# Mutations of a nanobody against a phage gp6-like head-tail connector protein

The target is a phage gp6-like head-tail connector protein from Bacillaceae.

Target sequence: MTEQEKNDLLNDVKSYLRITWNEEDEDLSKMIDRNIAYFKTVTGSDVDFVNDGQNRQLLLDRCRYVRNHAVEEFEENFRSEIMNLQFRLYVVEETTNGTT

Starting nanobody, numbered sequentially along the chain: QVQLQESGGGLVQAGGSLRLSCAASAAISTFYMTGWYRQAPGKERAAAAAADSDGLTVAADSVKGRFTISRDNAKNTVYLQMNSLKPEDTAVYYCAARVKLSGWISYWGQGTQVTVSS

Computed backbone of the complex, before any changes:
């Protein structure tokens, strides 16, 4: 993700959260990075948040849930969207068998 | 350890139908997601259709309207009904399960060959 794309994403998140001030920009960028890492964990893959509007909206919604201290409700409330994302993005990589 | 065993593959003419079955050695009602992936010759394995524990289903755009996934929890079996088959559907079809939301696919079947002749 280019620096311009990172800045555009930060601005979209701020707009979605109705944040008009800049003093939280570093903290918001860290939150965005953690939420991108969350989606990498649940999918096993890097997720395109630049060119895919469904993925971008899901990231924005996760950011809203984290900001509103409701993150523990995110997975149940977005179960269909997470499942669709996991389904669309599966890439066969080294498999860890869950039998142990 | 959970075993997944596919069956129902074979040779079919374009426009035909097949029904794949995946029998699990454990209760599929406890899995987060069960589904079907396919690997065409020379291609990466890709998702075809999946269902969660509550019956919510998803399908790849290439198979929407043609493939239907269903589950029989009493028989611990997942089905893939494939209609209006095309030569592009030729692949090895793998049953797969995710036990929990995060991480990789927990279990894979060994695969069943589907061949669609033109």
């Amino acid at each position: 993700m280019t620096e311009q794309e990172k800045n555009d994403l930060l601005n979209d998140v701020k707009s979605y959260l109705r944040i008009t001030w800049n003093e939280e920009d570093e903290d918001l960028s860290k939150m965005i990075d953690r939420n991108i890492a969350y989606f990498k964990t649940v999918t096993g893959s890097d997720v395109d948040f630049v060119n895919d509007g469904q993925n971008r909206q899901l990231l924005l919604d996760r950011c809203r849930y984290v900001r509103n201290h409701a993150v523990e409700e995110f997975e149940e409330n977005f179960r269909s969207e997470i499942m669709n994302l996991q389904f669309r993005l599966y890439v066969v990589e080294e498999t860890t068998n869950g039998t142990t | 350890q959970v075993q997944l065993q596919e069956s129902g593959g074979g040779l079919v003419q374009a426009g035909g139908s097949l029904r794949l079955s995946c029998a699990a050695s454990a209760a599929i009602s406890t899995f987060y997601m069960t589904g079907w992936y396919r690997q065409a010759p020379g291609k990466e394995r890709a998702a075809a259709a999946a269902a969660d524990s509550d019956g919510l289903t998803v399908a790849a755009d290439s198979v929407k309207g043609r493939f239907t996934i269903s589950r029989d929890n009493a028989k611990n079996t997942v089905y893939l009904q494939m209609n209006s088959l095309k030569p592009e559907d030729t692949a090895v079809y793998y049953c797969a399960a995710r036990v929990k939301l995060s991480g990789w696919i927990s279990y894979w079947g060994q695969g069943t060959q589907v061949t669609v002749s033109s």

All structures and outcomes here are computed rather than measured, and real binding may differ.

1. The mutant A50→P, R98→E scores below the starting nanobody, which remains the incumbent. Proline restricts the backbone in CDR2, and glutamate reverses a charge in CDR3. Neither design is placed reliably on the target, so contacts cannot explain the difference.

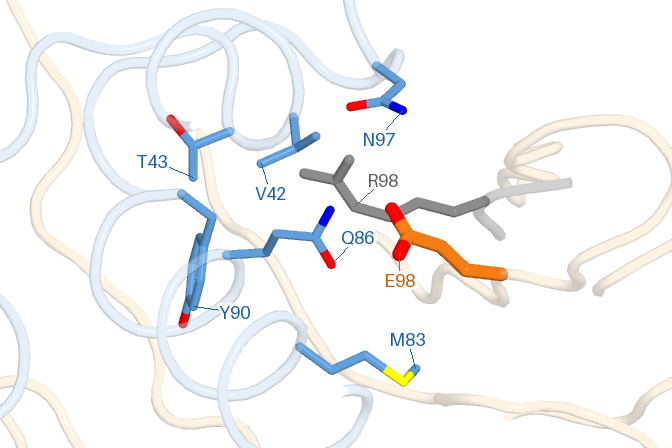
R98→E near target V42, T43, M83, Q86 and Y90, with the old side chain in gray, the new one in orange and target residues in blue. The close-ups each come from a single predicted structure, whose polar contacts are dashed; a bond that most other predictions lack is treated as absent in the text.

2. With L101→R and W104→F, both in CDR3, predicted affinity is higher, and this mutant becomes the incumbent. A defined binding mode emerges. R101 forms a salt bridge with target E75, which leucine could not do, and its backbone hydrogen-bonds to target Q86. The smaller ring of F104 lies against target G44 and V91. Either mutation could account for the gain.

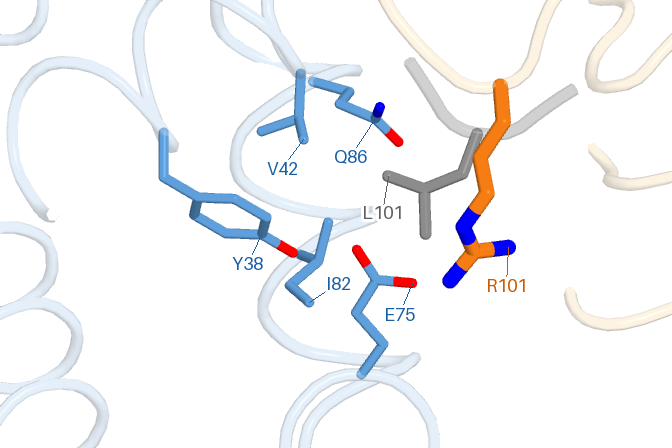
L101→R with target Y38, V42, E75, I82 and Q86.

3. V58→M in CDR2 with G103→V in CDR3 scores level with the incumbent and is not kept. M58 covers the same target residues as valine: M83, N84 and F87. V103 exchanges glycine's main-chain hydrogen bond with target T41 for packing against target T43 and G44. Its neighbors R101, S102 and F104 lose contacts with target Q86, V42 and G44, respectively, which may cancel any benefit.

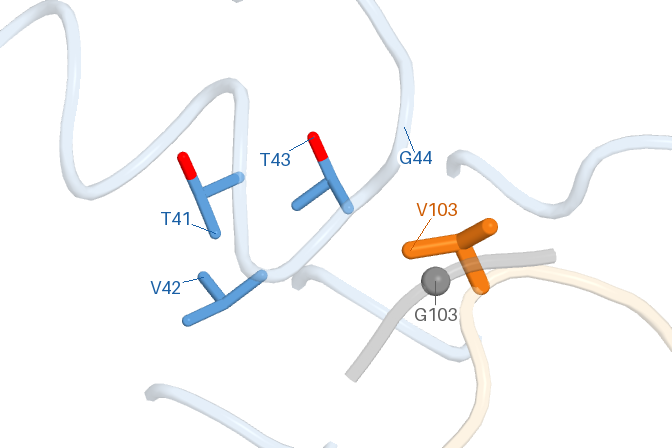
G103→V with target T41, V42, T43 and G44.

4. The CDR3 mutant R98→L, S102→G is predicted to bind more weakly. In the incumbent, R98 rests on target Q86 and hydrogen-bonds to the backbone of target Q86 and L89, while S102 packs against target T41 and V42. Leucine cannot make those bonds, and glycine has no side chain to pack. Both losses may matter, but the model no longer settles on a pose.

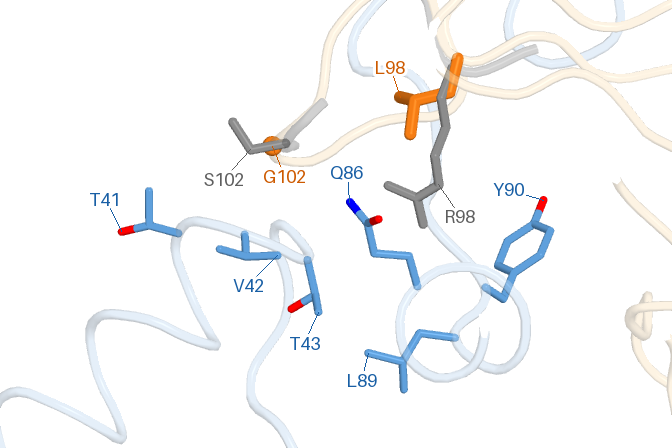
R98→L and S102→G with target T41, V42, T43, Q86, L89 and Y90.

5. V99→L with R101→G, again in CDR3, is inferior by the score. V99 has no persistent target contact, whereas R101 pairs with target E75. Glycine removes that charge and loosens the loop, a plausible reason why the mutant's placement becomes uncertain, although an indirect effect of L99 is possible.

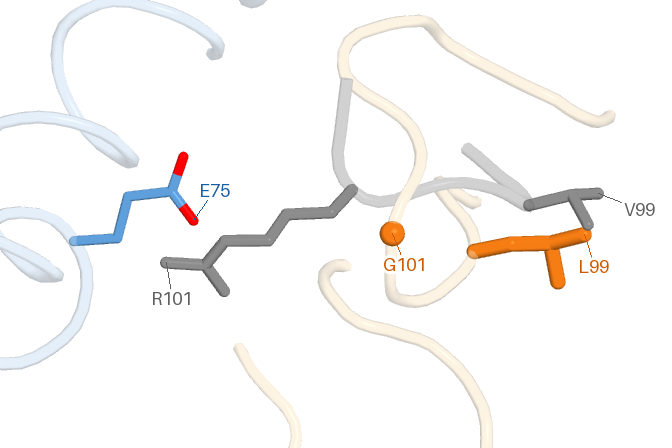
V99→L and R101→G with target E75.

6. Predicted affinity is lower for L56→S in CDR2 combined with R98→L. The incumbent's L56 lies across R79, S80 and M83 of a target helix, and a small, polar serine would cover less of that surface. The mutant has no dependable pose. Since R98→L also appears in mutant 4, the decline cannot be assigned to serine.

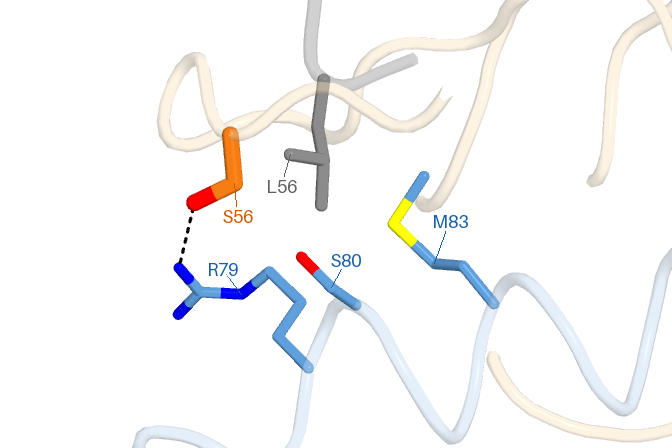
L56→S with target R79, S80 and M83.

7. The CDR2 mutant D52→E, V58→M scores far below the incumbent and cannot be placed with confidence. D52 forms a salt bridge with target R79 and packs against target M83. Glutamate keeps the charge but carries it one methylene farther out. M58 preserves valine's contacts in mutant 3, so suspicion falls on the longer acid, though it is not tested alone.

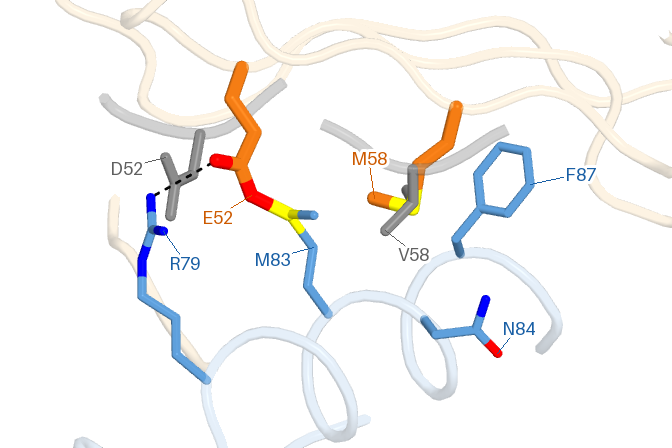
D52→E and V58→M with target R79, M83, N84 and F87.

8. Together, the CDR2 mutations A50→N, T57→V and V58→L are predicted to weaken binding. In the incumbent, A50 and V58 both meet the ring of target F87, while T57 only grazes target M83. A larger, polar asparagine may fit poorly beside that ring, but the mutant's pose is too uncertain to show this.

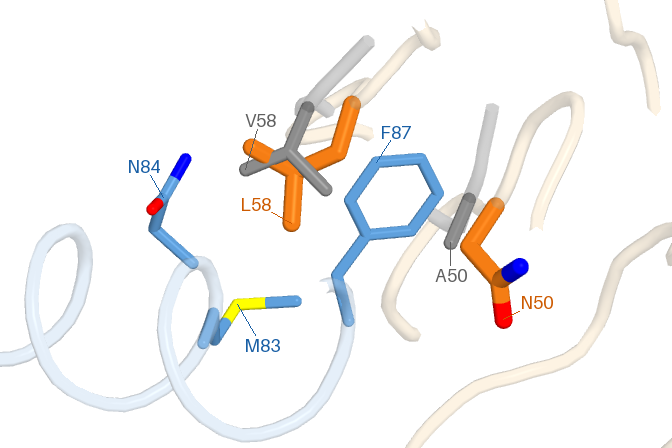
A50→N and V58→L with target M83, N84 and F87.

9. The mutant A51→V in CDR2 with R98→S and G103→S in CDR3 is predicted to bind much more tightly and becomes the incumbent. The pose shifts. V51, like alanine, only brushes target M83, and S98 gives up arginine's contacts with target Q86 and L89. In place of glycine's bond to target T41, S103 hydrogen-bonds through its hydroxyl to the backbone of target T43, Q86 and L89, and packs against target T43, Q86 and Y90.

The main chains of S103 and I105 both pair with that of target V91, and framework Y37 gains contact with target F87. Meanwhile, R45 and S102 lose their packing on target Y90 and V42, respectively. Serine 103 appears to take over the backbone partners of R98, which may explain why arginine is now dispensable, but the three mutations share the credit.

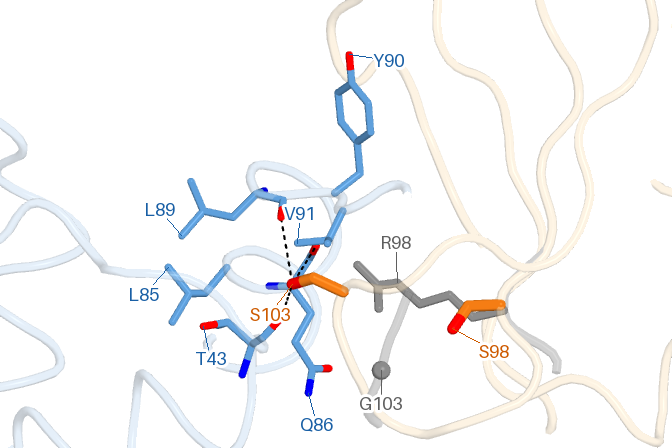
R98→S and G103→S with target T43, Q86, L89, Y90 and V91, the old binder laid onto the new pose.

10. S98→F with I105→V in CDR3 is superior by the score, and both mutations are carried forward. Where serine had no lasting contact, F98 packs against target F87, adding an aromatic partner for that hydrophobic ring. V105 retains isoleucine's packing on target Y90 and its main-chain bond with target V91. Elsewhere, M33 in CDR1 reaches target Q86, and S103 loses contact with target Y90. The new ring contact is a plausible source of the gain, though neither mutation is isolated.

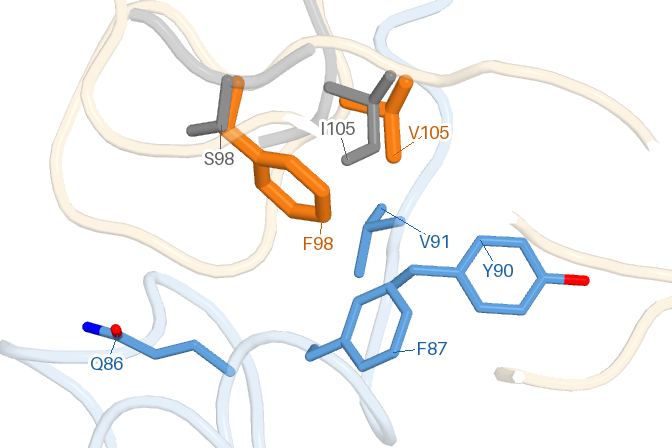
S98→F and I105→V with target Q86, F87, Y90 and V91.

11. For V58→L with A59→Q in CDR2, predicted affinity is far lower. L58 still meets target M83, N84 and F87, and Q59 loses only alanine's marginal contact with target N84. D54 gains packing on target R79, while M33 loses target Q86. These small differences do not explain so large a drop.

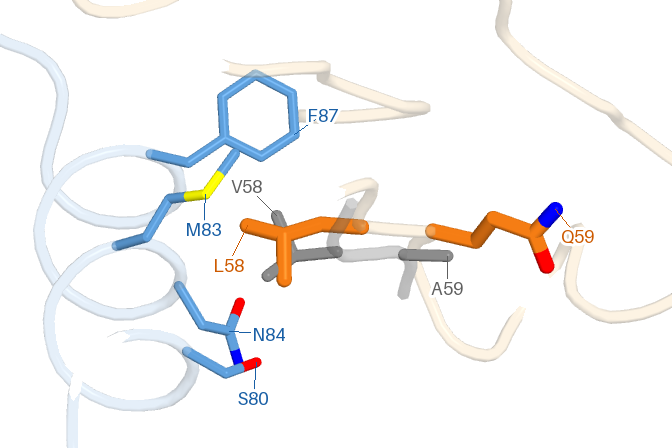
V58→L and A59→Q with target S80, M83, N84 and F87.

12. The mutant D54→Q and L56→Q in CDR2 with S103→M in CDR3 scores far below the incumbent. No reliable pose remains. Neutral glutamine cannot reproduce the salt bridge from D54 to target R79, and Q56 puts a polar group where leucine covers target R79, S80 and M83. Methionine lacks the hydroxyl that ties S103 to the backbone of target Q86 and L89. Any of the three could contribute.

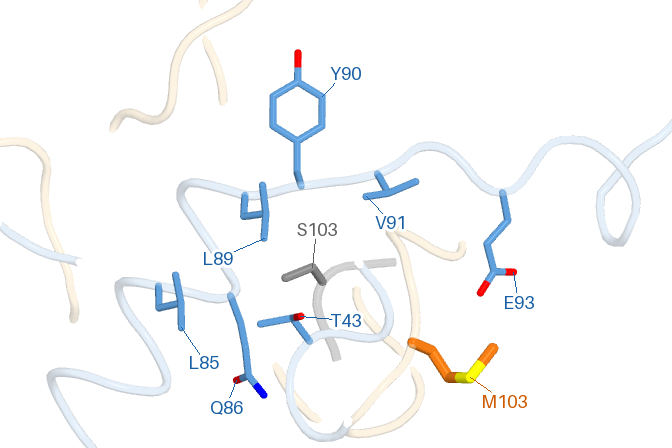
S103→M with target T43, Q86, L89, Y90 and V91, the mutant laid onto the incumbent's pose.

13. R101→L with S103→K in CDR3 is predicted to bind much more weakly, and the model cannot place it securely. In the present incumbent, R101 no longer pairs with target E75 and only skims target V42 and Q86, so it seems to have little to lose. The likelier cause is the long, charged lysine in a site where serine fits closely between target T43 and Q86.

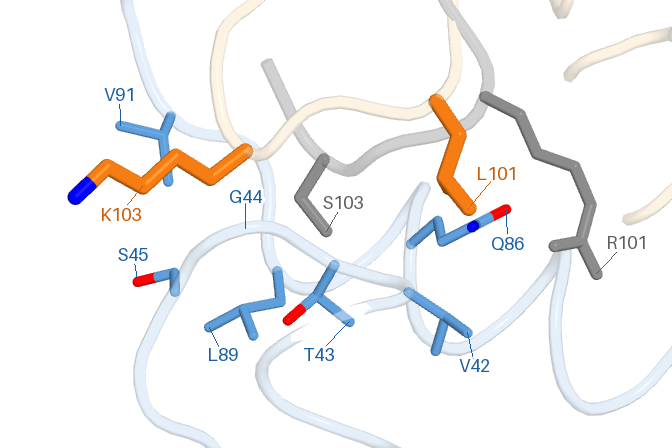
R101→L and S103→K with target V42, T43, Q86, L89 and V91, the mutant laid onto the incumbent's pose.

14. The CDR2 pair D52→W, V58→T is greatly inferior by the score. Tryptophan replaces the acid facing target R79 with a bulky neutral ring. Threonine keeps valine's shape but brings a hydroxyl to the largely hydrophobic patch at target M83 and F87. The pose is unresolved, as in mutant 7, consistent with a preference for aspartate at 52, although position 58 changes in both mutants.

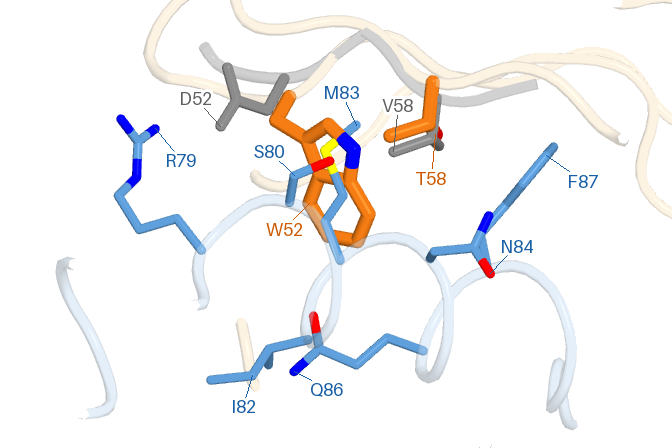
D52→W and V58→T with target R79, M83, N84 and F87, the mutant laid onto the incumbent's pose.

15. Predicted affinity falls sharply with S103→T and F104→E in CDR3. T103 keeps the main-chain bonds with target T43 and V91 and the side-chain bond to the backbone of target L89, but loses the one to target Q86. Whereas F104 packs against target G44, V91 and E93, glutamate hardly reaches the last two and may be repelled by E93. F98 also loses target F87, and V105 its bond with target V91, so the disturbance appears to spread along the loop.

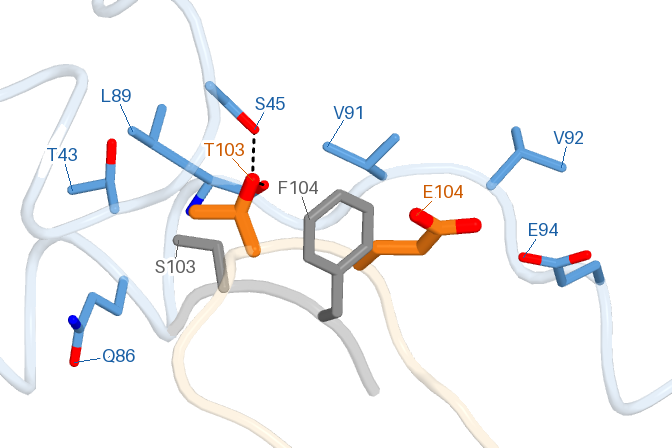
S103→T and F104→E with target T43, Q86, L89, V91 and V92.

16. The mutant D54→S in CDR2 with S103→R in CDR3 scores far below the incumbent. S54 reduces the salt bridge with target R79 to a hydrogen bond. R103 keeps the main-chain bond with target V91 but packs on target G44 and V91, abandoning serine's bonds to target T43, Q86 and L89. F98 moves from target F87 to Y90, M33 loses target Q86, and F104 loses target G44. Arginine is probably too large for serine's site, and the lost charge pair may add to the cost.

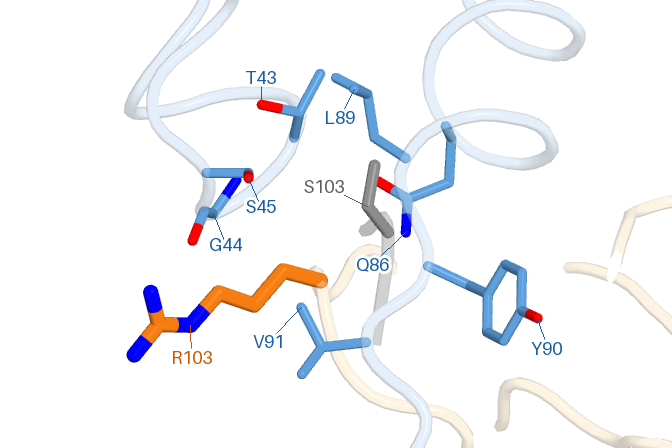
S103→R with target T43, G44, Q86, L89, Y90 and V91.

17. F98→S, S103→L and F104→S, all in CDR3, give a mutant predicted to bind far more weakly. S98 forfeits the contact with target F87, L103 keeps none of serine's contacts, and S104 touches target Y90 instead of G44, V91 and E93. M33 loses target Q86, and framework Y37 and R45 lose target Y90. R101 regains its salt bridge with target E75 and its backbone bond to target Q86, which apparently cannot make up for these losses.

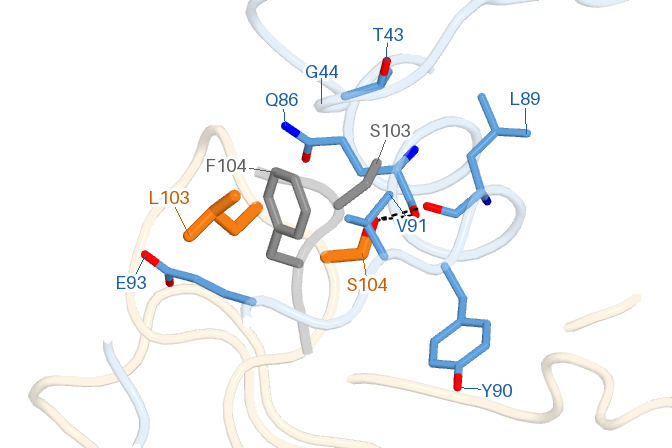
S103→L and F104→S with target T43, G44, Q86, Y90, V91 and E93.

The best design is mutant 10, which scores far above the start and has a confidently predicted interface. Relative to the start, it carries A51→V, R98→F, L101→R, G103→S, W104→F and I105→V.

Final sequence: QVQLQESGGGLVQAGGSLRLSCAASAAISTFYMTGWYRQAPGKERAAAAAVDSDGLTVAADSVKGRFTISRDNAKNTVYLQMNSLKPEDTAVYYCAAFVKRSSFVSYWGQGTQVTVSS

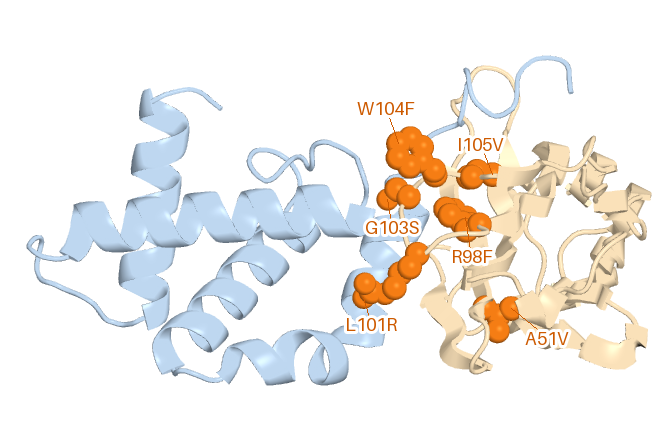
The final complex, with the target in pale blue, the binder in pale orange and side chains that differ from the start as orange spheres.

The predictions favor a binder that covers the target helix from R79 to F87 and pairs with the backbone of the loop that follows. Target R79 is met by two short acids, D52 and D54. Target M83 and F87 take mostly nonpolar partners: M33 and V58 touch both, L56 covers M83, and Y37, A47, A50 and F98 surround F87. Binder Y32 hydrogen-bonds to target Q86.

In CDR3, the favored residue at 103 is serine, small enough to fit by target T43 while bonding to the backbone of target Q86 and L89. Its main chain and that of V105 pair with target V91. An aromatic residue at 104 covers target G44, V91 and E93, while V105 and framework Y37 and W108 pack against target Y90. The salt bridge from binder 101 to target E75 appears dispensable.

The predictions disfavor replacing S103 with anything larger, putting a polar or acidic residue at 104, lengthening or removing the acids facing target R79, and adding polar groups at 50, 56 or 58. Each of these changes is tested only alongside others, so the guidance for any single position remains an inference.